Q: The target is a TIGR02444 family protein, with this sequence: MNNKWLAEDFWQFSLFHYANSEVKRLALCLQNDYSLNVNLLLLCAFLDRHNRQLSVKQFIRLTKFIAQSVEEVEGIRKLRIEAKNPQPALYAQLLEQELQAEKAQQKQLIEFCNKTRLTKQAKSNFEHYLNSLEYQNNGDLKCILKQLAELICNNQTNPEI

The starting minibinder has this sequence: MSEEEELERLEEEVRKRLEERRRTGKPLSPEEVRSLFRQFVSLMQKYGTDADNYYYLLAQLFQ

Folding the sequences together gives this model.
Amino acid sequence: MNNKWLAEDFWQFSLFHYANSEVKRLALCLQNDYSLNVNLLLLCAFLDRHNRQLSVKQFIRLTKFIAQSVEEVEGIRKLRIEAKNPQPALYAQLLEQELQAEKAQQKQLIEFCNKTRLTKQAKSNFEHYLNSLEYQNNGDLKCILKQLAELICNNQTNPEI
Amino acid sequence: MSEEEELERLEEEVRKRLEERRRTGKPLSPEEVRSLFRQFVSLMQKYGTDADNYYYLLAQLFQ
């Protein structure tokens, strides 16, 4: 059951949902407090919307697949934050580089999914992503992930149908 | 004009230009992209706004 999505479809999904202030707040909480990847969180919601699923083992492989991109983005972000006030021209340049790296990461996520045999969704992809992490017994994390999943599921999007 | 109003106006302008690009297939010129990006960054720096608030929108400009 292989799907072929355009990276642009995932990008438009992300643009739409991230504009919601509560989605943004929860996603940033998960990033800042639990070191989760916002693109992976958005991917979980995207796959759920399309009734497709990655296994726990596939999430582990996906995380390894993007590990170099994650390090690149985080490295650029750190330099950008350090430049924010003392070097405004450098800040803008680094932000542009960071945004390009982030977009390339979304492309990698979609490329992985297109090359992977996905199954019909039986459980939320957020559950499989959580189970791929060392935090799977953290009740606070599970609660925040559930809130994010429900918020995106209930928020009307441009229907793909 | 408040920070919210200035950024909302610029956000709306960027979204309109991107929708027109999608509808017509005509890309924004590199000069237009850089101008809109610099305006956004300038306002965010002026008001101390976190770039995370506009992250995916700003990245869309570089398509």

A: All structures and binding outcomes here are a model's predictions, and none is a measurement.

Q: What happens when the binder's tyrosine 56 is changed to histidine?

A: The variant is a poorer predicted binder than the starting design, which remains the baseline. Tyr56, in helix 3, nestles among the target's Trp11, Ser14, Leu15, Tyr18 and Leu42 and hydrogen bonds to Asn39. With histidine, the model cannot place the binder reliably. The smaller, more polar ring probably fills this largely hydrophobic pocket less well.

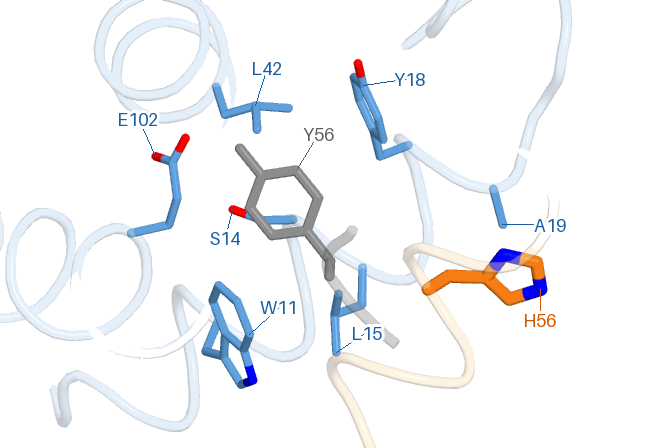
Tyrosine 56 to histidine is shown with the old side chain in gray, the new one in orange, and target residues including Trp11, Leu15 and Tyr18 in blue. Here and below, any dashes link polar atoms that lie close in one sampled model; the text counts only contacts that most of the models share.

Q: What about its neighbor, leucine 57 to tyrosine?

A: That ranks far lower. Leu57 rests against the target's Leu15, a simple hydrophobic pairing, and the variant has no dependable bound arrangement. A long aromatic side chain with a polar tip may be hard to fit there.

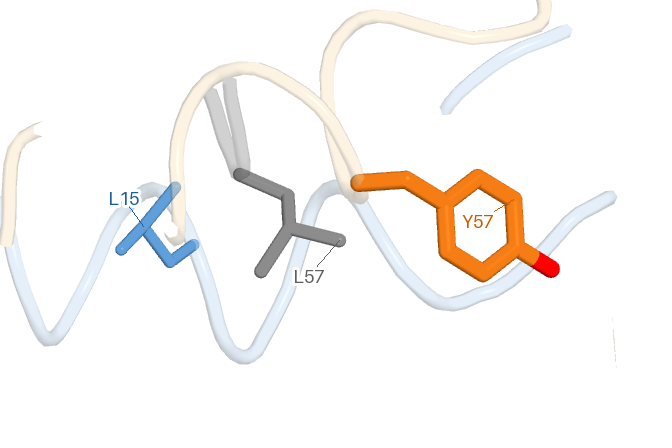
Leucine 57 to tyrosine is shown beside the target's Leu15.

Q: How does glutamine 63 to tyrosine fare, at the binder's tail?

A: The ranking hardly moves, so the baseline stays. Gln63 touches the target's Lys103, while tyrosine also reaches Glu8 and Trp11, and the backbone of binder Phe62 gains a hydrogen bond to Lys103. Extra contacts at a chain end may count for little because ends tend to be mobile.

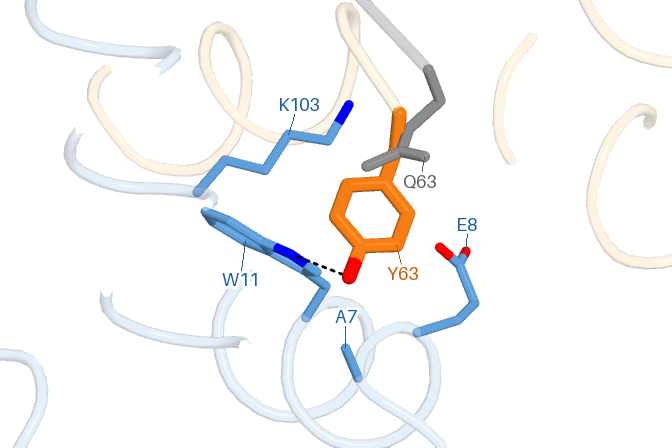
Glutamine 63 to tyrosine is shown with the target's Glu8, Trp11 and Lys103.

Q: And phenylalanine 62 to tyrosine, in helix 3?

A: The modelled interaction gets weaker. Either ring lies against the target's Glu96, and the added hydroxyl finds no hydrogen bond partner on the target. Elsewhere, binder Gln45 loses its hydrogen bond to the target's Lys84 backbone, and binder Phe37 and Tyr56 lose touch with target Ala92 and Leu15, respectively. This suggests a small shift in how the binder sits.

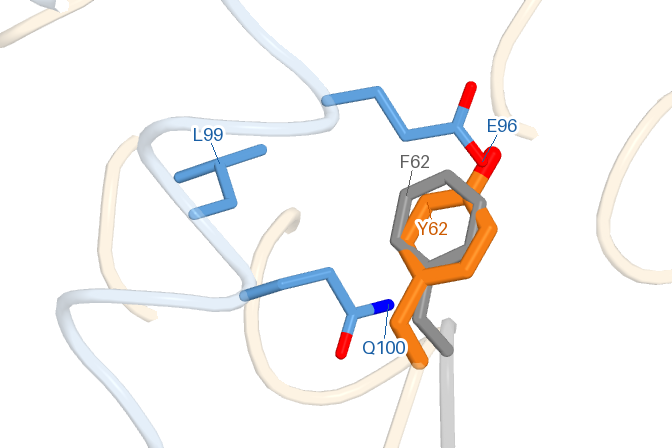
Phenylalanine 62 to tyrosine is shown near the target's Glu96, Leu99 and Gln100.

Q: What does phenylalanine 62 to histidine do?

A: It also ranks lower than the baseline. The model is unsure where this variant sits, so the fate of the contact with target Glu96 is unknown. Both replacements are more polar than phenylalanine, which suggests that a nonpolar ring suits this position despite the acidic neighbor.

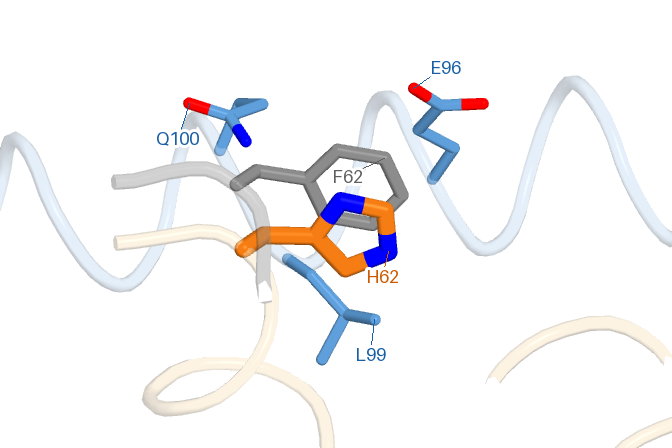
Phenylalanine 62 to histidine is shown near the target's Glu96, Leu99 and Gln100.

Q: Suppose the substitution is alanine 51 to glutamate, early in helix 3?

A: By the model, that variant is less likely to bind. Ala51 sets its methyl group against the target's Leu95, whereas glutamate yields no trustworthy complex. A longer, charged side chain is plausibly a poor match for this close hydrophobic contact.

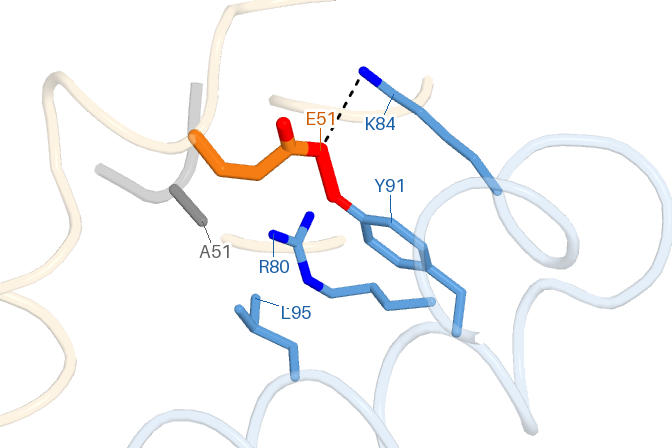
Alanine 51 to glutamate is shown with the target's Arg80, Lys84, Tyr91 and Leu95.

Q: What comes of asparagine 53 to aspartate, in the same helix?

A: Predicted binding is about the same, and the substitution is not kept. The backbone hydrogen bond to the target's Lys24 persists, and aspartate adds a salt bridge to that lysine. The attraction may only repay the cost of taking water away from the charges.

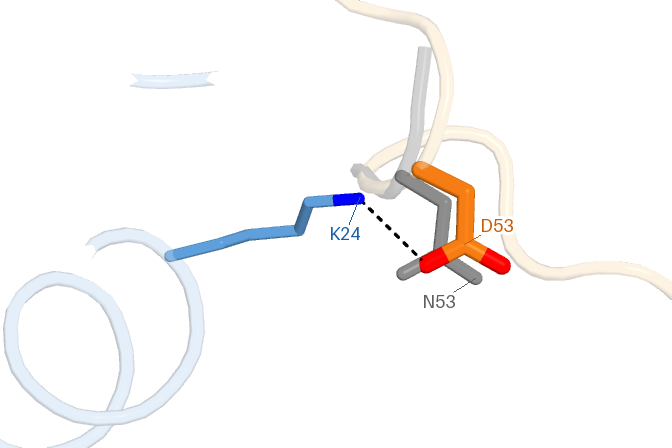
Asparagine 53 to aspartate is shown beside the target's Lys24.

Q: In helix 2, what is the effect of phenylalanine 37 to alanine?

A: The variant is a much poorer predicted binder. Phe37 covers Ala92, Leu95 and Glu96 along a target helix, and with alanine the model settles on no clear binding mode. A methyl group presumably cannot span the surface that the ring covers.

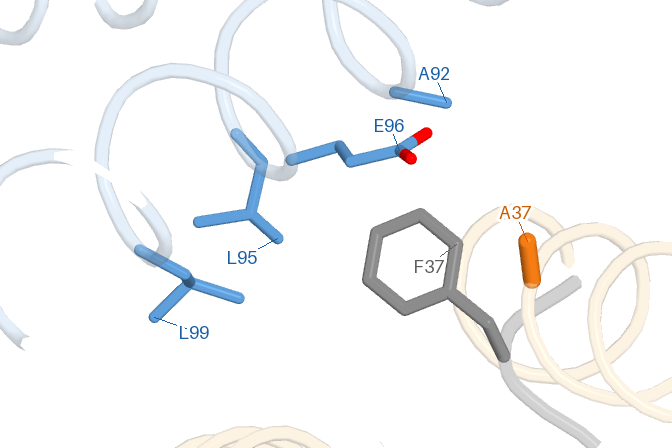
Phenylalanine 37 to alanine is laid onto the earlier design's pose, with the target's Ala92, Leu95 and Glu96.

Q: And phenylalanine 37 to tyrosine?

A: The modelled interaction gets much stronger, and this variant becomes the baseline. Tyr37 keeps the ring's contacts with the target's Ala92, Leu95 and Glu96 and adds hydrogen bonds to the backbone of Ala92 and Glu96, although binder Tyr56 loses contact with target Leu15. In this design, the hydroxyl seems to anchor a ring that already fits.

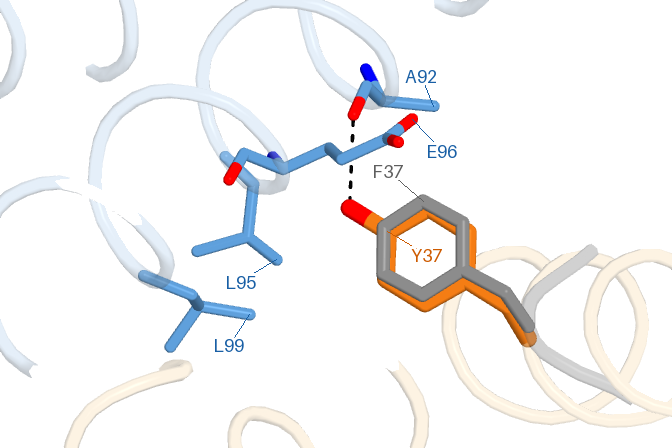
Phenylalanine 37 to tyrosine is shown against the target's Ala92, Leu95 and Glu96.

Q: With Tyr37 in place, how does asparagine 53 to aspartate do?

A: This time it ranks far lower. The backbone still hydrogen bonds to the target's Lys24, but no salt bridge forms, and binder Phe62 picks up a contact with target Leu99. An unpaired charge may be costly, though the contacts do not explain so large a drop. A substitution that is neutral in one design need not be neutral in a close relative.

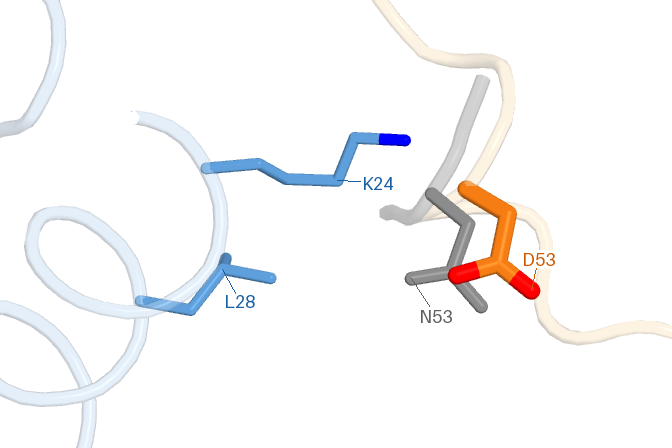
Asparagine 53 to aspartate is shown with the target's Lys24 and Leu28.

Q: What about glutamine 45 to isoleucine, in helix 2?

A: Binding becomes less likely, by the model. Isoleucine still leans on the target's Pro88 and Tyr91, but it cannot make glutamine's hydrogen bond to the Lys84 backbone. Binder Asp52 also ends up near the like charge of target Glu98. Either change could contribute to the loss.

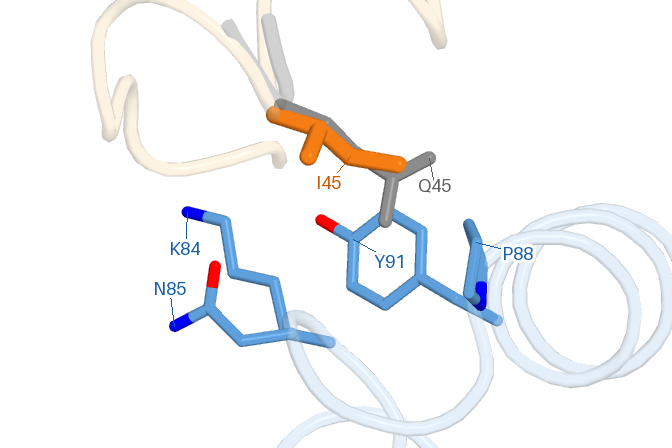
Glutamine 45 to isoleucine is shown with the target's Lys84, Pro88 and Tyr91.

Q: How does tyrosine 37 to valine compare with the baseline?

A: It makes a far poorer predicted binder. Valine holds no lasting contact with the target, giving up both the packing and the hydrogen bonds around Ala92, Leu95 and Glu96. Helix 3 gains contacts with target Trp11 and Leu15, but these do not compensate. Together with alanine, this suggests that position 37 needs the reach of a ring.

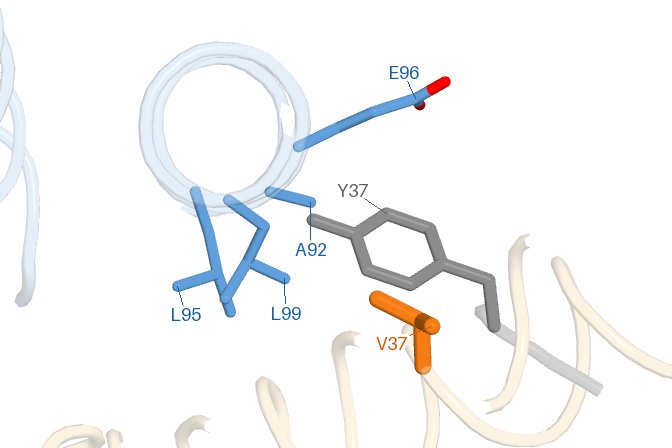
Tyrosine 37 to valine is shown with the target's Ala92, Leu95 and Glu96.

Q: Back in helix 3, what follows from alanine 59 to glutamate?

A: The modelled interaction weakens. Ala59 sits against the target's Leu99 and Lys103. Glutamate stays on Lys103 and hydrogen bonds to its backbone, but leaves Leu99 and forms no salt bridge. Binder Asp52 again approaches target Glu98. A small nonpolar residue probably lets the helix seat better.

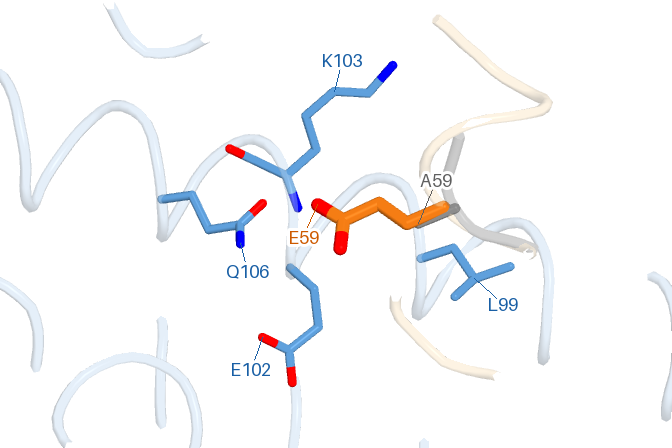
Alanine 59 to glutamate is shown with the target's Leu99, Glu102 and Lys103.

Q: What happens with tyrosine 55 to arginine, also in helix 3?

A: The variant ranks higher and becomes the baseline, now carrying Tyr37 and Arg55. Tyr55 hydrogen bonds to the target's Arg77 and Glu98 and lies along Glu98, Leu99 and Glu102. Arginine instead forms a salt bridge with target Glu102, hydrogen bonds to Tyr18 and Gln31, and presses against Tyr18 and Val38. Binder Asp52 also gains salt bridges to target Arg77 and Arg80. This network apparently outweighs having Arg55 near target Arg77 and Asp52 near target Glu98, both pairings of like charge.

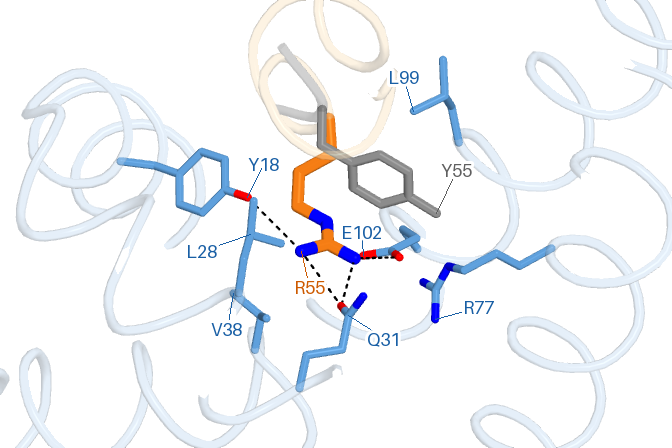
Tyrosine 55 to arginine is shown among the target's Tyr18, Gln31, Val38, Arg77 and Glu102.

Q: What if this baseline takes the reverse substitution, tyrosine 37 to phenylalanine?

A: It ranks about level, and Tyr37 stays. Phenylalanine keeps the contacts with the target's Ala92, Leu95 and Glu96 without the hydrogen bonds, and binder Leu58 loses contact with target Leu99. The hydroxyl that matters so much earlier seems dispensable here. Perhaps the Arg55 network steadies the binder enough, but the contacts do not settle that.

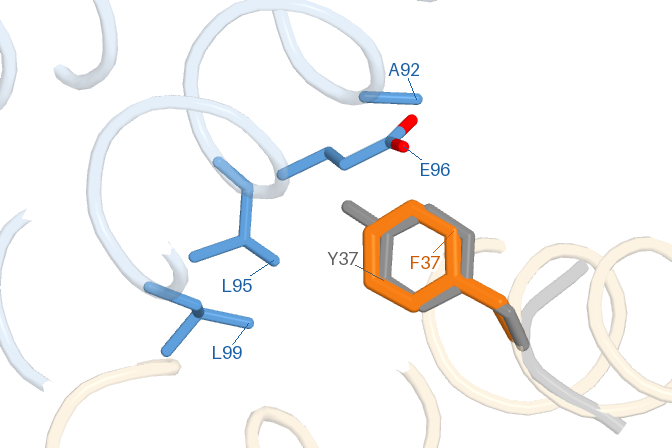
Tyrosine 37 to phenylalanine is shown against the target's Ala92, Leu95 and Glu96.

Q: And aspartate 52 to threonine, in helix 3?

A: The modelled interaction is essentially unchanged, so Asp52 is retained. Threonine keeps the backbone hydrogen bond to the target's Tyr18 and touches Arg77. It gives up the salt bridges to target Arg77 and Arg80, the hydrogen bond to Gln31 and the contact with Leu28, but also escapes the like charge of Glu98. The losses and the relief may roughly cancel.

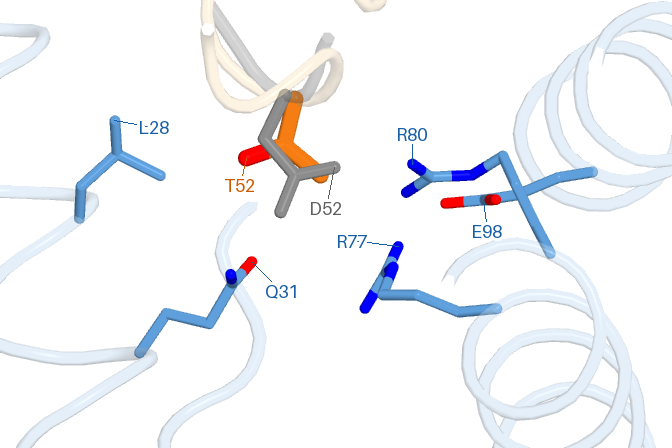
Aspartate 52 to threonine is shown with the target's Gln31, Arg77, Arg80 and Glu98.

Q: How does leucine 57 to arginine fare?

A: The model finds it much less likely to bind. Leucine's hydrophobic contact with the target's Leu15 gives way to a complex too uncertain to interpret. Like tyrosine, arginine is larger and more polar than leucine, so size, polarity or both could be responsible.

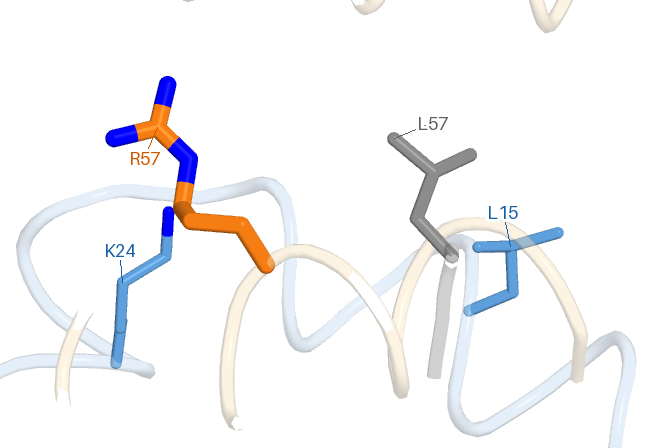
Leucine 57 to arginine is laid onto the earlier design's pose, with the target's Leu15 and Lys24.

Q: Which design comes out best overall?

A: The one combining phenylalanine 37 to tyrosine with tyrosine 55 to arginine. It ranks far higher than the starting design, and its interface is predicted with confidence. Its sequence is: MSEEEELERLEEEVRKRLEERRRTGKPLSPEEVRSLYRQFVSLMQKYGTDADNYRYLLAQLFQ

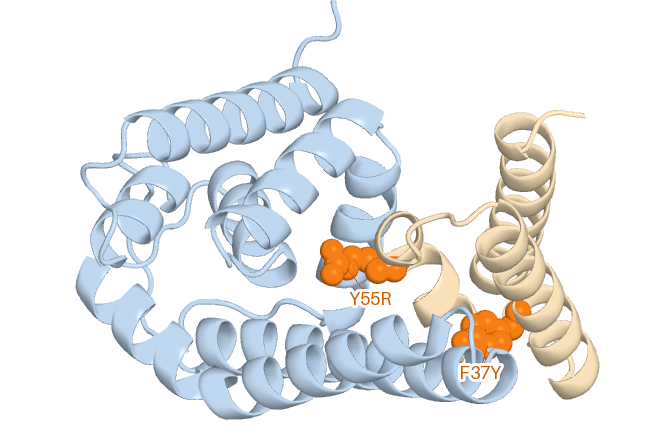
The whole final complex is shown with the target in pale blue, the binder in pale orange, and the substituted Tyr37 and Arg55 side chains as orange spheres.

Q: What does this target want from a binder?

A: On binder helix 2, the predictions favor an aromatic ring at position 37, lying over the target's Ala92, Leu95 and Glu96. Tyrosine is the safer choice, although phenylalanine does about as well once Arg55 is present. At position 45, they prefer glutamine, which reaches the target's Lys84 backbone, to isoleucine.

On helix 3, they favor tyrosine at 56 for the pocket around target Trp11, Tyr18 and Leu42, and leucine at 57 against target Leu15. Arginine at 55 suits the polar patch formed by target Tyr18, Gln31 and Glu102. Alanine is preferred to glutamate at binder positions 51 and 59, and phenylalanine to more polar rings at 62, while position 52 tolerates threonine and 63 tolerates tyrosine.

The predictions weigh most heavily against a small residue at 37, a large polar one at 57, and aspartate at 53 in the design carrying only the Tyr37 substitution. An added salt bridge or hydrogen bond does not by itself make a better predicted binder, so each substitution needs judging in the design that will carry it.